# Redesigning a Minibinder Against ClpS

The target is ClpS, the ATP-dependent Clp protease adapter protein, from Rhodovibrio.

Target sequence: MNEDIVTPKTDASSKTARPRMYKVLLHNDDYTPREFVVAVLYSVFGMHESKAYSVMMTAHQQGTALVAVYAKDIAETKAQEACDMARQEGHPLMLSTEPDT

Starting design of the binder: QGLTRPQARRALMLKIKEPGQRLGKEFGVTKEQFKEVFQIATAAIDKAPKVDPNDPEMIKRVIQIAKDAMQEVKNQ

Folding the sequences together gives this model.
């Protein structure tokens, strides 16, 4: 049985019809330069500077902040790209993915 | 189902994030010193034959490597 092909269950309140989406989360980080974080968020996610600082402030205050939502494979690729950029410069910047409800 | 090695690496790094930052504060390392320690810890992960973010012994080992590196950078 291929569940990805099966039509949504008959439940009228079901959120079915789309593939499961995944959040990309930015994690709080006291060590990565802020300008570098802005550059990564712009380069990988197309996030303009004012939004990037807002996202960073949320991560600082709440531990994590939502960066974007994508289908699973894209979310993983984007999160990995961002982390790889940071690792190339030796920065501890971390992004993760998790299912979007 | 299995995580790719880059995915496992990210998951492991996320699990050591809080302990690592706590150690950085305890040792009073600068941002430059933390960067050096972070590179040492990630190099150790990259040399490991397997990366399992759910192995408590691996987590403990990487945290100890970071701690030893912090001691070393503070001696400079």
């Amino acid at each position: 049985m291929n569940e990805d092909i099966v039509t949504p269950k008959t439940d009228a309140s079901s959120k079915t019809a789309r593939p499961r989406m995944y959040k990309v989360l930015l994690h709080n980080d006291d060590y990565t330069p802020r300008e570098f974080v802005v550059a990564v968020l712009y380069s990988v996610f197309g996030m303009h500077e004012s939004k990037a600082y807002s996202v960073m402030m949320t991560a600082h205050q709440q531990g994590t902040a939502l960066v974007a939502v994508y289908a699973k494979d894209i979310a993983e690729t984007k999160a990995q790209e961002a982390c790889d950029m940071a690792r190339q410069e030796g920065h501890p910047l971390m992004l993760s993915t998790e299912p979007d409800t | 189902q299995g995580l790719t090695r880059p995915q496992a690496r990210r998951a492991l790094m996320l699990k050591i994030k809080e302990p690592g930052q706590r150690l950085g504060k305890e040792f009073g390392v600068t941002k430059e010193q933390f960067k050096e320690v972070f590179q040492i810890a990630t190099a150790a992960i990259d040399k490991a034959p397997k990366v399992d973010p759910n192995d408590p012994e691996m987590i403990k080992r990487v945290i100890q490597i970071a701690k030893d590196a912090m001691q070393e950078v503070k001696n400079q």

Everything said here about structure and binding is inferred by computation; none of it has been observed in an experiment.

## F34I

The first candidate replaces Phe34, on the binder's helix 2, with isoleucine. It underperforms the working design, here the starting design, in silico. Phe34 rests against the target's Tyr31 and Pro92; Ile34 keeps Tyr31 but loses Pro92. Elsewhere, the binder's Leu14 loses Met94 and its Gln39 loses Gly90. A smaller side chain without an aromatic ring probably covers this surface less well. The starting design stays in place.

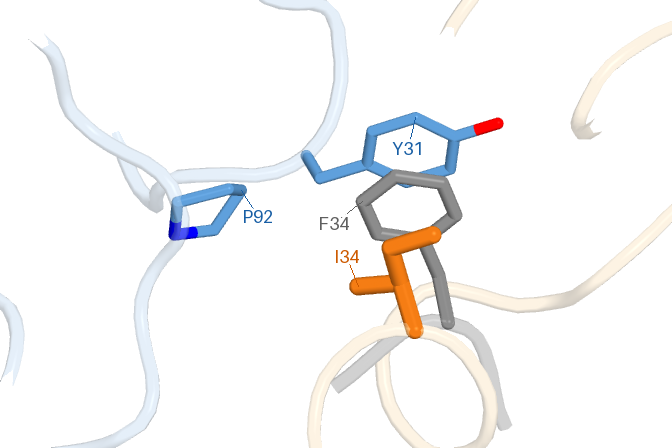
Close-up of F34I, with the old side chain in gray, the new one in orange and the target's Tyr31 and Pro92 in blue. These views use one predicted model apiece and draw its polar contacts as dashes; some don't hold up in repeat predictions, and the text doesn't count them.

## G24R

Here Gly24, on the binder's helix 1, becomes arginine. The modelled interaction gets much weaker. Gly24 has only a faint contact with the target's Tyr31, whereas Arg24 packs against that tyrosine and hydrogen-bonds to it. The one listed loss is the contact between the binder's Lys17 and the target's His27. That seems too little to account for so large a drop, so the contacts leave this result unexplained. The substitution is dropped.

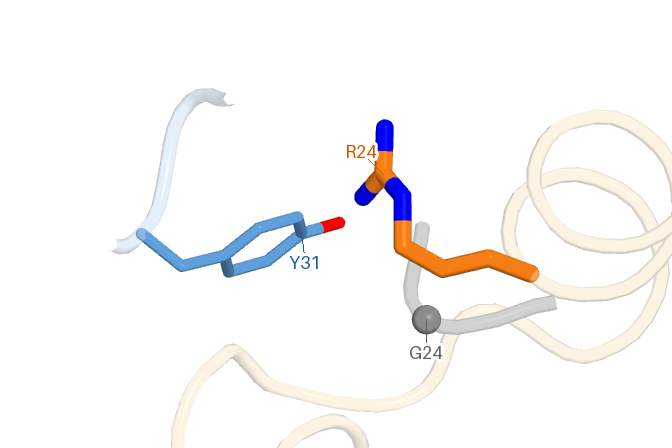
Close-up of G24R beside the target's Tyr31.

## L14T

Leu14, also on helix 1, is exchanged for threonine. The substitution is predicted to weaken binding. Leu14 packs against the target's His27 and Met94, and Thr14 reaches only His27. The binder's Arg10 picks up Ala79, but its Phe38 loses His91 and its Gln39 loses Gly90. Threonine is shorter and more polar than leucine, which may be why the contact with Met94 goes. The working design keeps Leu14.

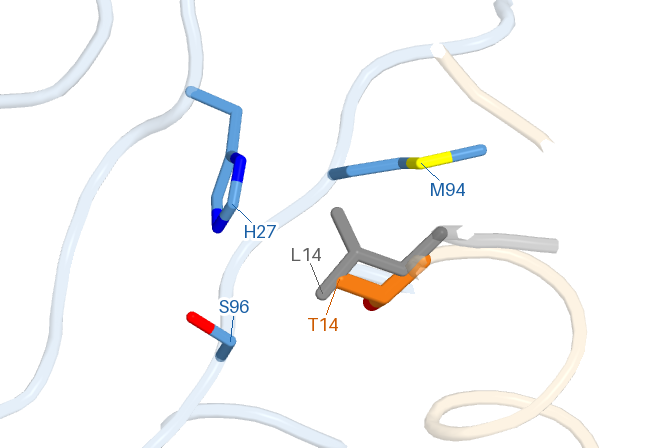
Close-up of L14T, showing the target's His27, Met94 and Ser96.

## F38S

On helix 2, Phe38 gives way to serine. Computed binding goes down sharply. Phe38 lies across the target's Arg87, His91 and Pro92, while Ser38 makes only slight contact with Gly90 and Pro92. The binder's Thr42 gains a contact with Arg87, which does not make up the difference. Serine is probably just too small to fill the space a phenylalanine occupies. Phe38 stays.

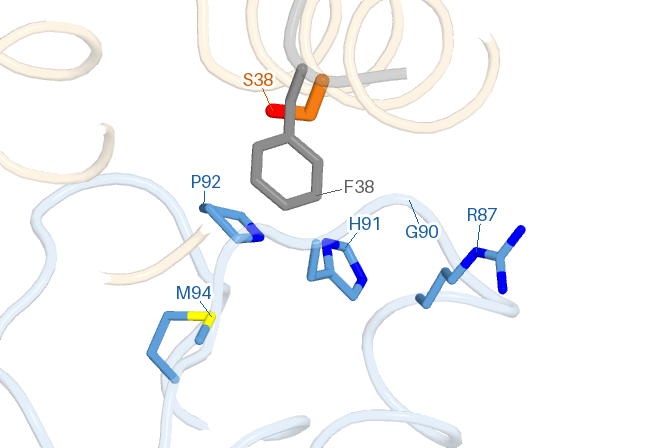
Close-up of F38S, showing the target's Arg87, Gly90, His91, Pro92 and Met94.

## T42N

Thr42, farther along helix 2, is replaced by asparagine. This candidate outperforms the working design in silico. Thr42 has no steady contact with the target, and Asn42 packs against Arg87. Two other binder residues gain as well: Arg10 forms a hydrogen bond to the backbone of Leu95, and Gln21 meets Asp29. Asparagine's slightly longer, polar side chain may suit the neighborhood of a charged arginine. The substitution is carried forward, so the working design now has Asn42.

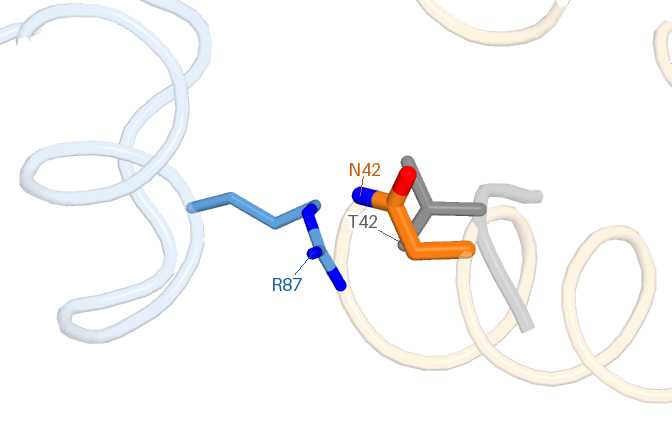
Close-up of T42N beside the target's Arg87.

## L14K

Position 14 comes up again, this time with leucine changed to lysine. The substitution is predicted to strengthen binding. Lys14 keeps both of leucine's contacts, His27 and Met94, and adds the target's Ser96. In exchange, the binder's Met13 loses its own contact with Met94. Lysine has a long, flexible carbon chain, so it can plausibly pack as leucine does and still extend farther, which the short threonine could not. Lys14 joins Asn42 in the working design.

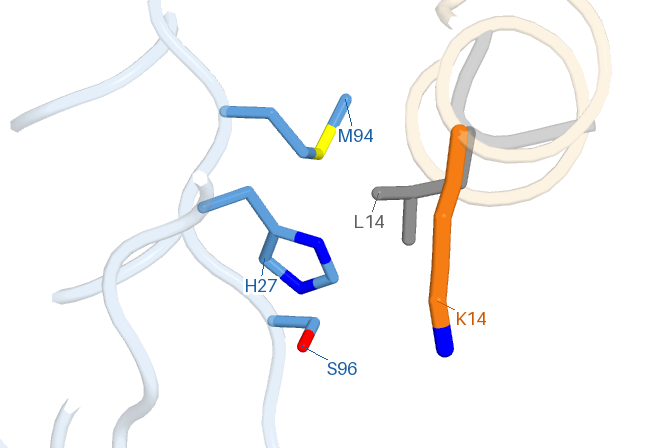
Close-up of L14K, showing the target's His27, Met94 and Ser96.

## N42T

This candidate turns Asn42 back into threonine, now with Lys14 present. The modelled interaction gets far weaker. The contact with the target's Arg87 disappears, and so do three made by other binder residues: Arg10's packing on Met94, its hydrogen bond to the backbone of Leu95, and Gln21's contact with Asp29. Gln39 gains Gly90. This agrees with the earlier exchange at this position, and again suggests that asparagine reaches Arg87 better than threonine does. Asn42 is retained.

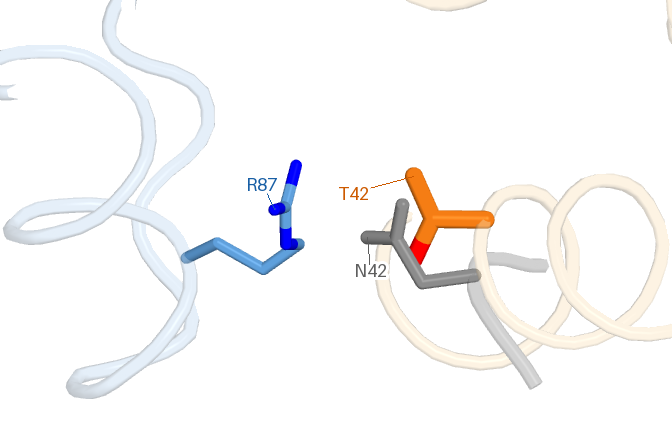
Close-up of N42T beside the target's Arg87.

## K17R

Lys17, on helix 1, becomes arginine. Computed binding goes up. The listed contacts, however, are identical before and after: both side chains pack against the target's His27 and Met94 and hydrogen-bond to the backbone of Asn28. Both are also long and positively charged, so the contacts offer no reason for the gain. Arg17 enters the working design alongside Asn42 and Lys14.

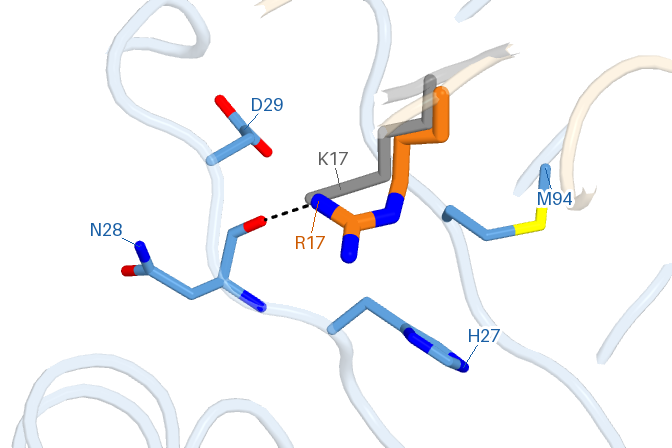
Close-up of K17R, showing the target's His27, Asn28, Asp29 and Met94.

## R17S

The new Arg17 is now cut down to serine. In silico, this candidate performs about as well as the working design. Ser17 gives up almost everything arginine held, keeping only a faint touch on the target's Met94. Meanwhile the binder's Gln21 forms a hydrogen bond to the backbone of Asp30, and its Lys25 packs against the same aspartate. These new contacts may offset the lost ones. With no clear gain, Arg17 stays.

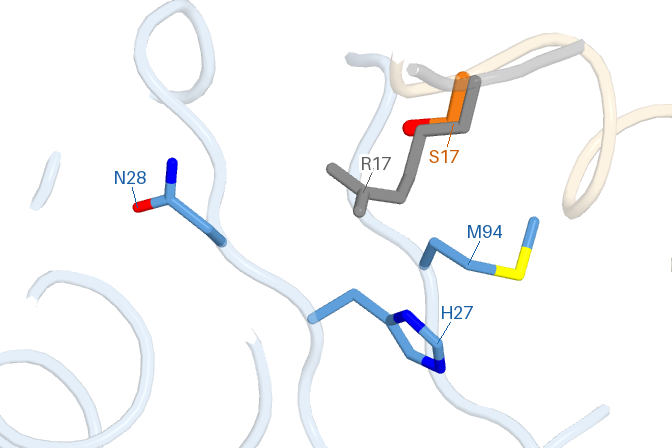
Close-up of R17S, showing the target's His27, Asn28 and Met94.

## R9D

Arg9, near the start of helix 1, is replaced by aspartate, which reverses its charge. The candidate is predicted to bind more weakly than the working design. Arg9 packs against the target's Arg87 despite their like charges. Asp9 forms a salt bridge with Arg87 instead, and the binder's Asn42 and Asp46 add a hydrogen bond and a second salt bridge to it. On paper that looks favorable. The one listed loss is Phe38's packing on Arg87, which may matter, but the contacts do not settle the question. Arg9 remains.

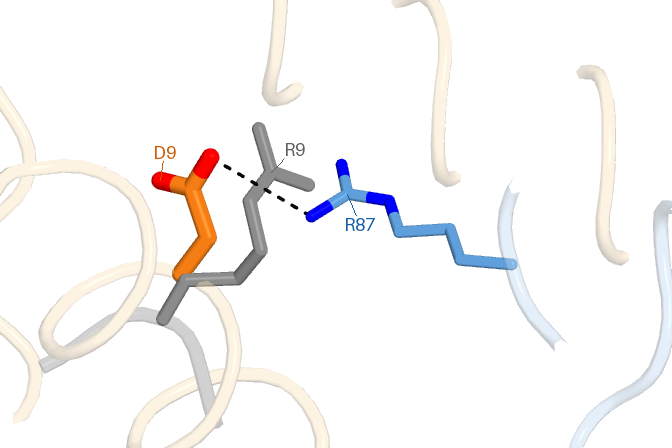
Close-up of R9D beside the target's Arg87.

## R10I

Next to it on helix 1, Arg10 is changed to isoleucine. Computed binding drops by a large margin. Arg10 forms a salt bridge with the target's Glu76, hydrogen bonds to Gln80 and to the backbone of Leu95, and packs on Ala79, Gln80, Cys83 and Met94. Ile10 keeps only the packing on Gln80 and Cys83. An uncharged, nonpolar side chain cannot replace those polar links, which likely explains much of the fall. The working design is unchanged.

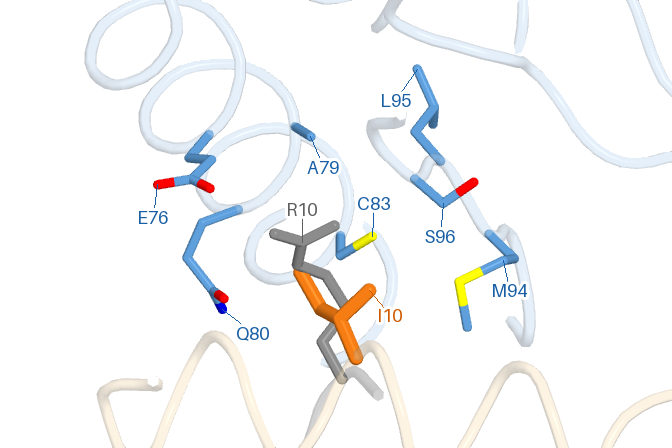
Close-up of R10I, showing the target's Glu76, Ala79, Gln80, Cys83, Met94, Leu95 and Ser96.

## M13P

Met13, in helix 1, is swapped for proline. The modelled interaction becomes much weaker. Met13 contributes little directly, with no more than a light touch on the target's Met94, and the model cannot place Pro13 reliably. Lost contact is therefore a poor explanation. Proline tends to disrupt helices, so the damage may lie in the binder's own fold. Met13 stays.

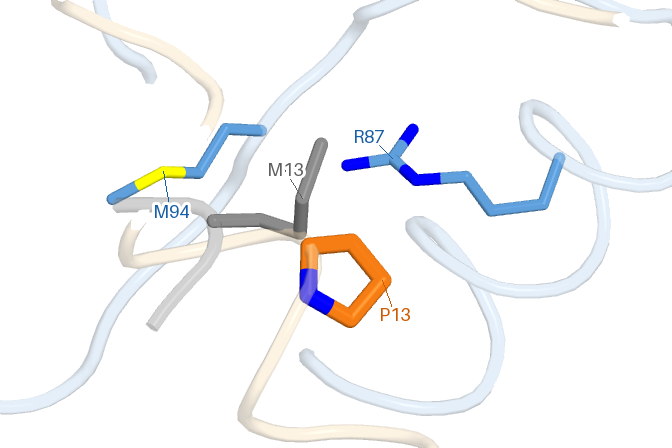
Close-up of M13P, showing the target's Arg87 and Met94.

## K35I

On helix 2, Lys35 becomes isoleucine. This candidate falls far below the working design in silico. Lys35 hydrogen-bonds to the backbone of the target's Glu89 and packs on Gly90. Ile35 still packs on Gly90 but has no polar group with which to make the hydrogen bond, a likely contributor to the loss. The binder's Phe38 also lets go of Arg87. Lys35 is kept.

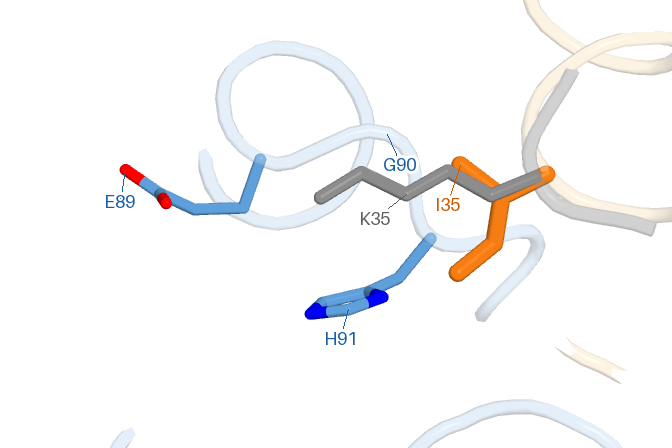
Close-up of K35I, showing the target's Glu89, Gly90 and His91.

## Q21F

Gln21, on helix 1, is exchanged for phenylalanine. Predicted binding is essentially unchanged. Phe21 keeps the contacts with the target's Asp29 and Tyr31 and adds Pro92. The binder's Arg17 shifts its partners, gaining a salt bridge with Asp29 and a hydrogen bond to the backbone of Pro92 while losing His27. The extra contacts bring no computed benefit, and nothing in them says why. Gln21 stays.

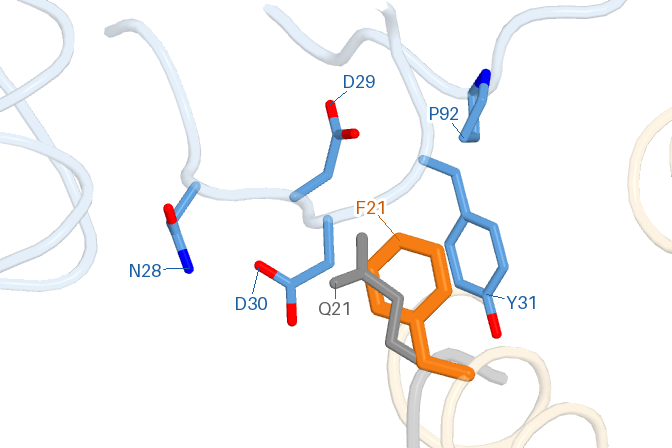
Close-up of Q21F, showing the target's Asn28, Asp29, Asp30, Tyr31 and Pro92.

## F34L

Phe34 is tested once more, with leucine in its place. The substitution is predicted to weaken binding severely. As with isoleucine, the contact with the target's Tyr31 survives and the one with Pro92 is lost. The binder's Arg17 gains a hydrogen bond to the backbone of Pro92 but gives up His27. Two aliphatic side chains have now fallen short here, which suggests that the aromatic ring matters. Phe34 remains.

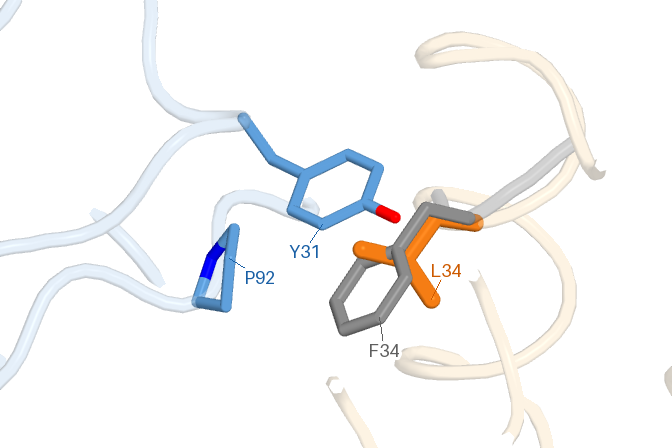
Close-up of F34L, showing the target's Tyr31 and Pro92.

## K31V

Lys31, at the beginning of helix 2, is changed to valine. Computed binding stays about level. Both side chains pack against the target's Tyr31. With Val31 in place, the binder's Gln21 also forms a hydrogen bond to the backbone of Asp30, and its Val29 meets Tyr31. Lysine's charge appears to do little at this spot. The working design keeps Lys31.

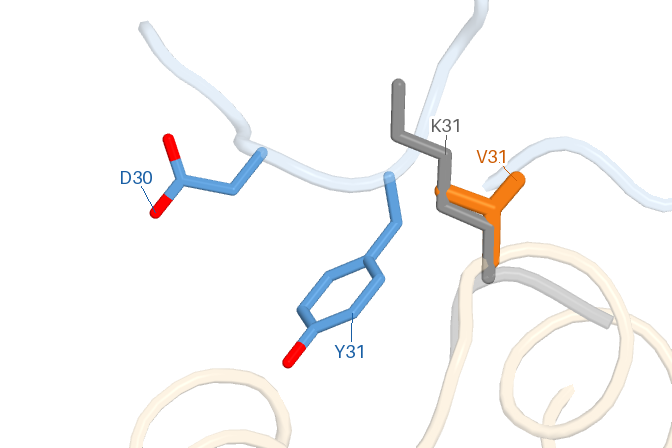
Close-up of K31V, showing the target's Asp30 and Tyr31.

## R10L

Arg10 is replaced again, now by leucine. The modelled interaction is far weaker. Leu10 packs on the target's Gln80, Cys83 and Met94, one partner more than isoleucine managed. Still, the salt bridge with Glu76 and the hydrogen bonds to Gln80 and the backbone of Leu95 are gone, as is the contact with Ala79. Nonpolar packing alone seems a poor substitute for arginine's charge and polarity. Arg10 stays.

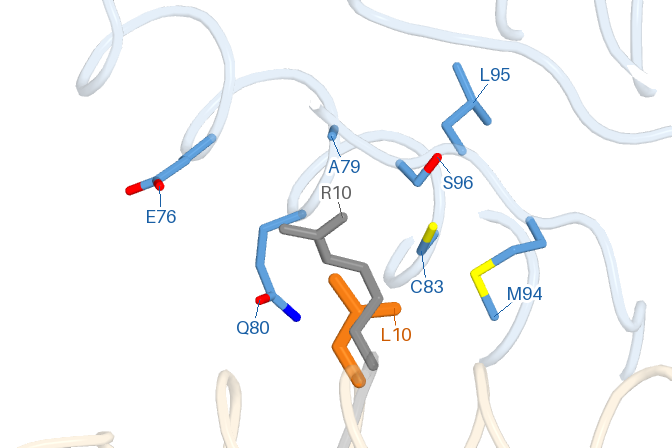
Close-up of R10L, showing the target's Glu76, Ala79, Gln80, Cys83, Met94, Leu95 and Ser96.

## The best design

The best design overall carries T42N, L14K and K17R, and its predicted binding is far stronger than that of the starting design.

Final design: QGLTRPQARRALMKKIREPGQRLGKEFGVTKEQFKEVFQIANAAIDKAPKVDPNDPEMIKRVIQIAKDAMQEVKNQ

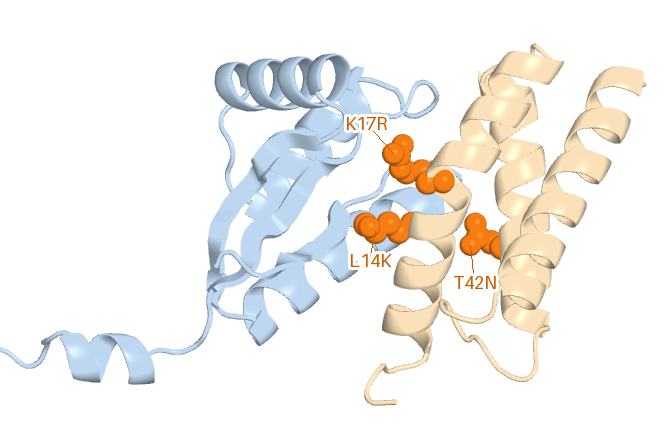
The whole final complex, with the target in pale blue, the binder in pale orange and the side chains that differ from the start as orange spheres.

## What this target wants from a binder

The predictions favor a binder that combines aromatic packing with well-placed polar side chains. On helix 2, they favor phenylalanine at position 34, against the target's Tyr31 and Pro92, where both aliphatic replacements do worse. Position 38 needs bulk over Arg87, His91 and Pro92; serine is too small, though no other large side chain was tried.

Arginine at position 10 appears central, since it joins Glu76, Gln80 and the backbone of Leu95, and neither nonpolar replacement holds up. Lysine at 35 is favored for its hydrogen bond to the backbone of Glu89, on the evidence of a single substitution. Asparagine at 42, beside Arg87, is preferred over threonine in both directions. At 14, a long side chain that packs on His27 and Met94 and also reaches Ser96 does best.

Other positions are more forgiving or less clear. Arginine is favored over lysine at 17, yet serine matches it, so its contacts are not a firm guide. Positions 21 and 31 each accept a quite different side chain with little predicted change. At 9, arginine beats aspartate even though aspartate pairs with Arg87, a reminder that an added salt bridge does not guarantee a better prediction.

What the predictions advise against is proline at 13, arginine at 24, nonpolar replacements at 10 and 35, and shrinking the side chains at 14 and 38.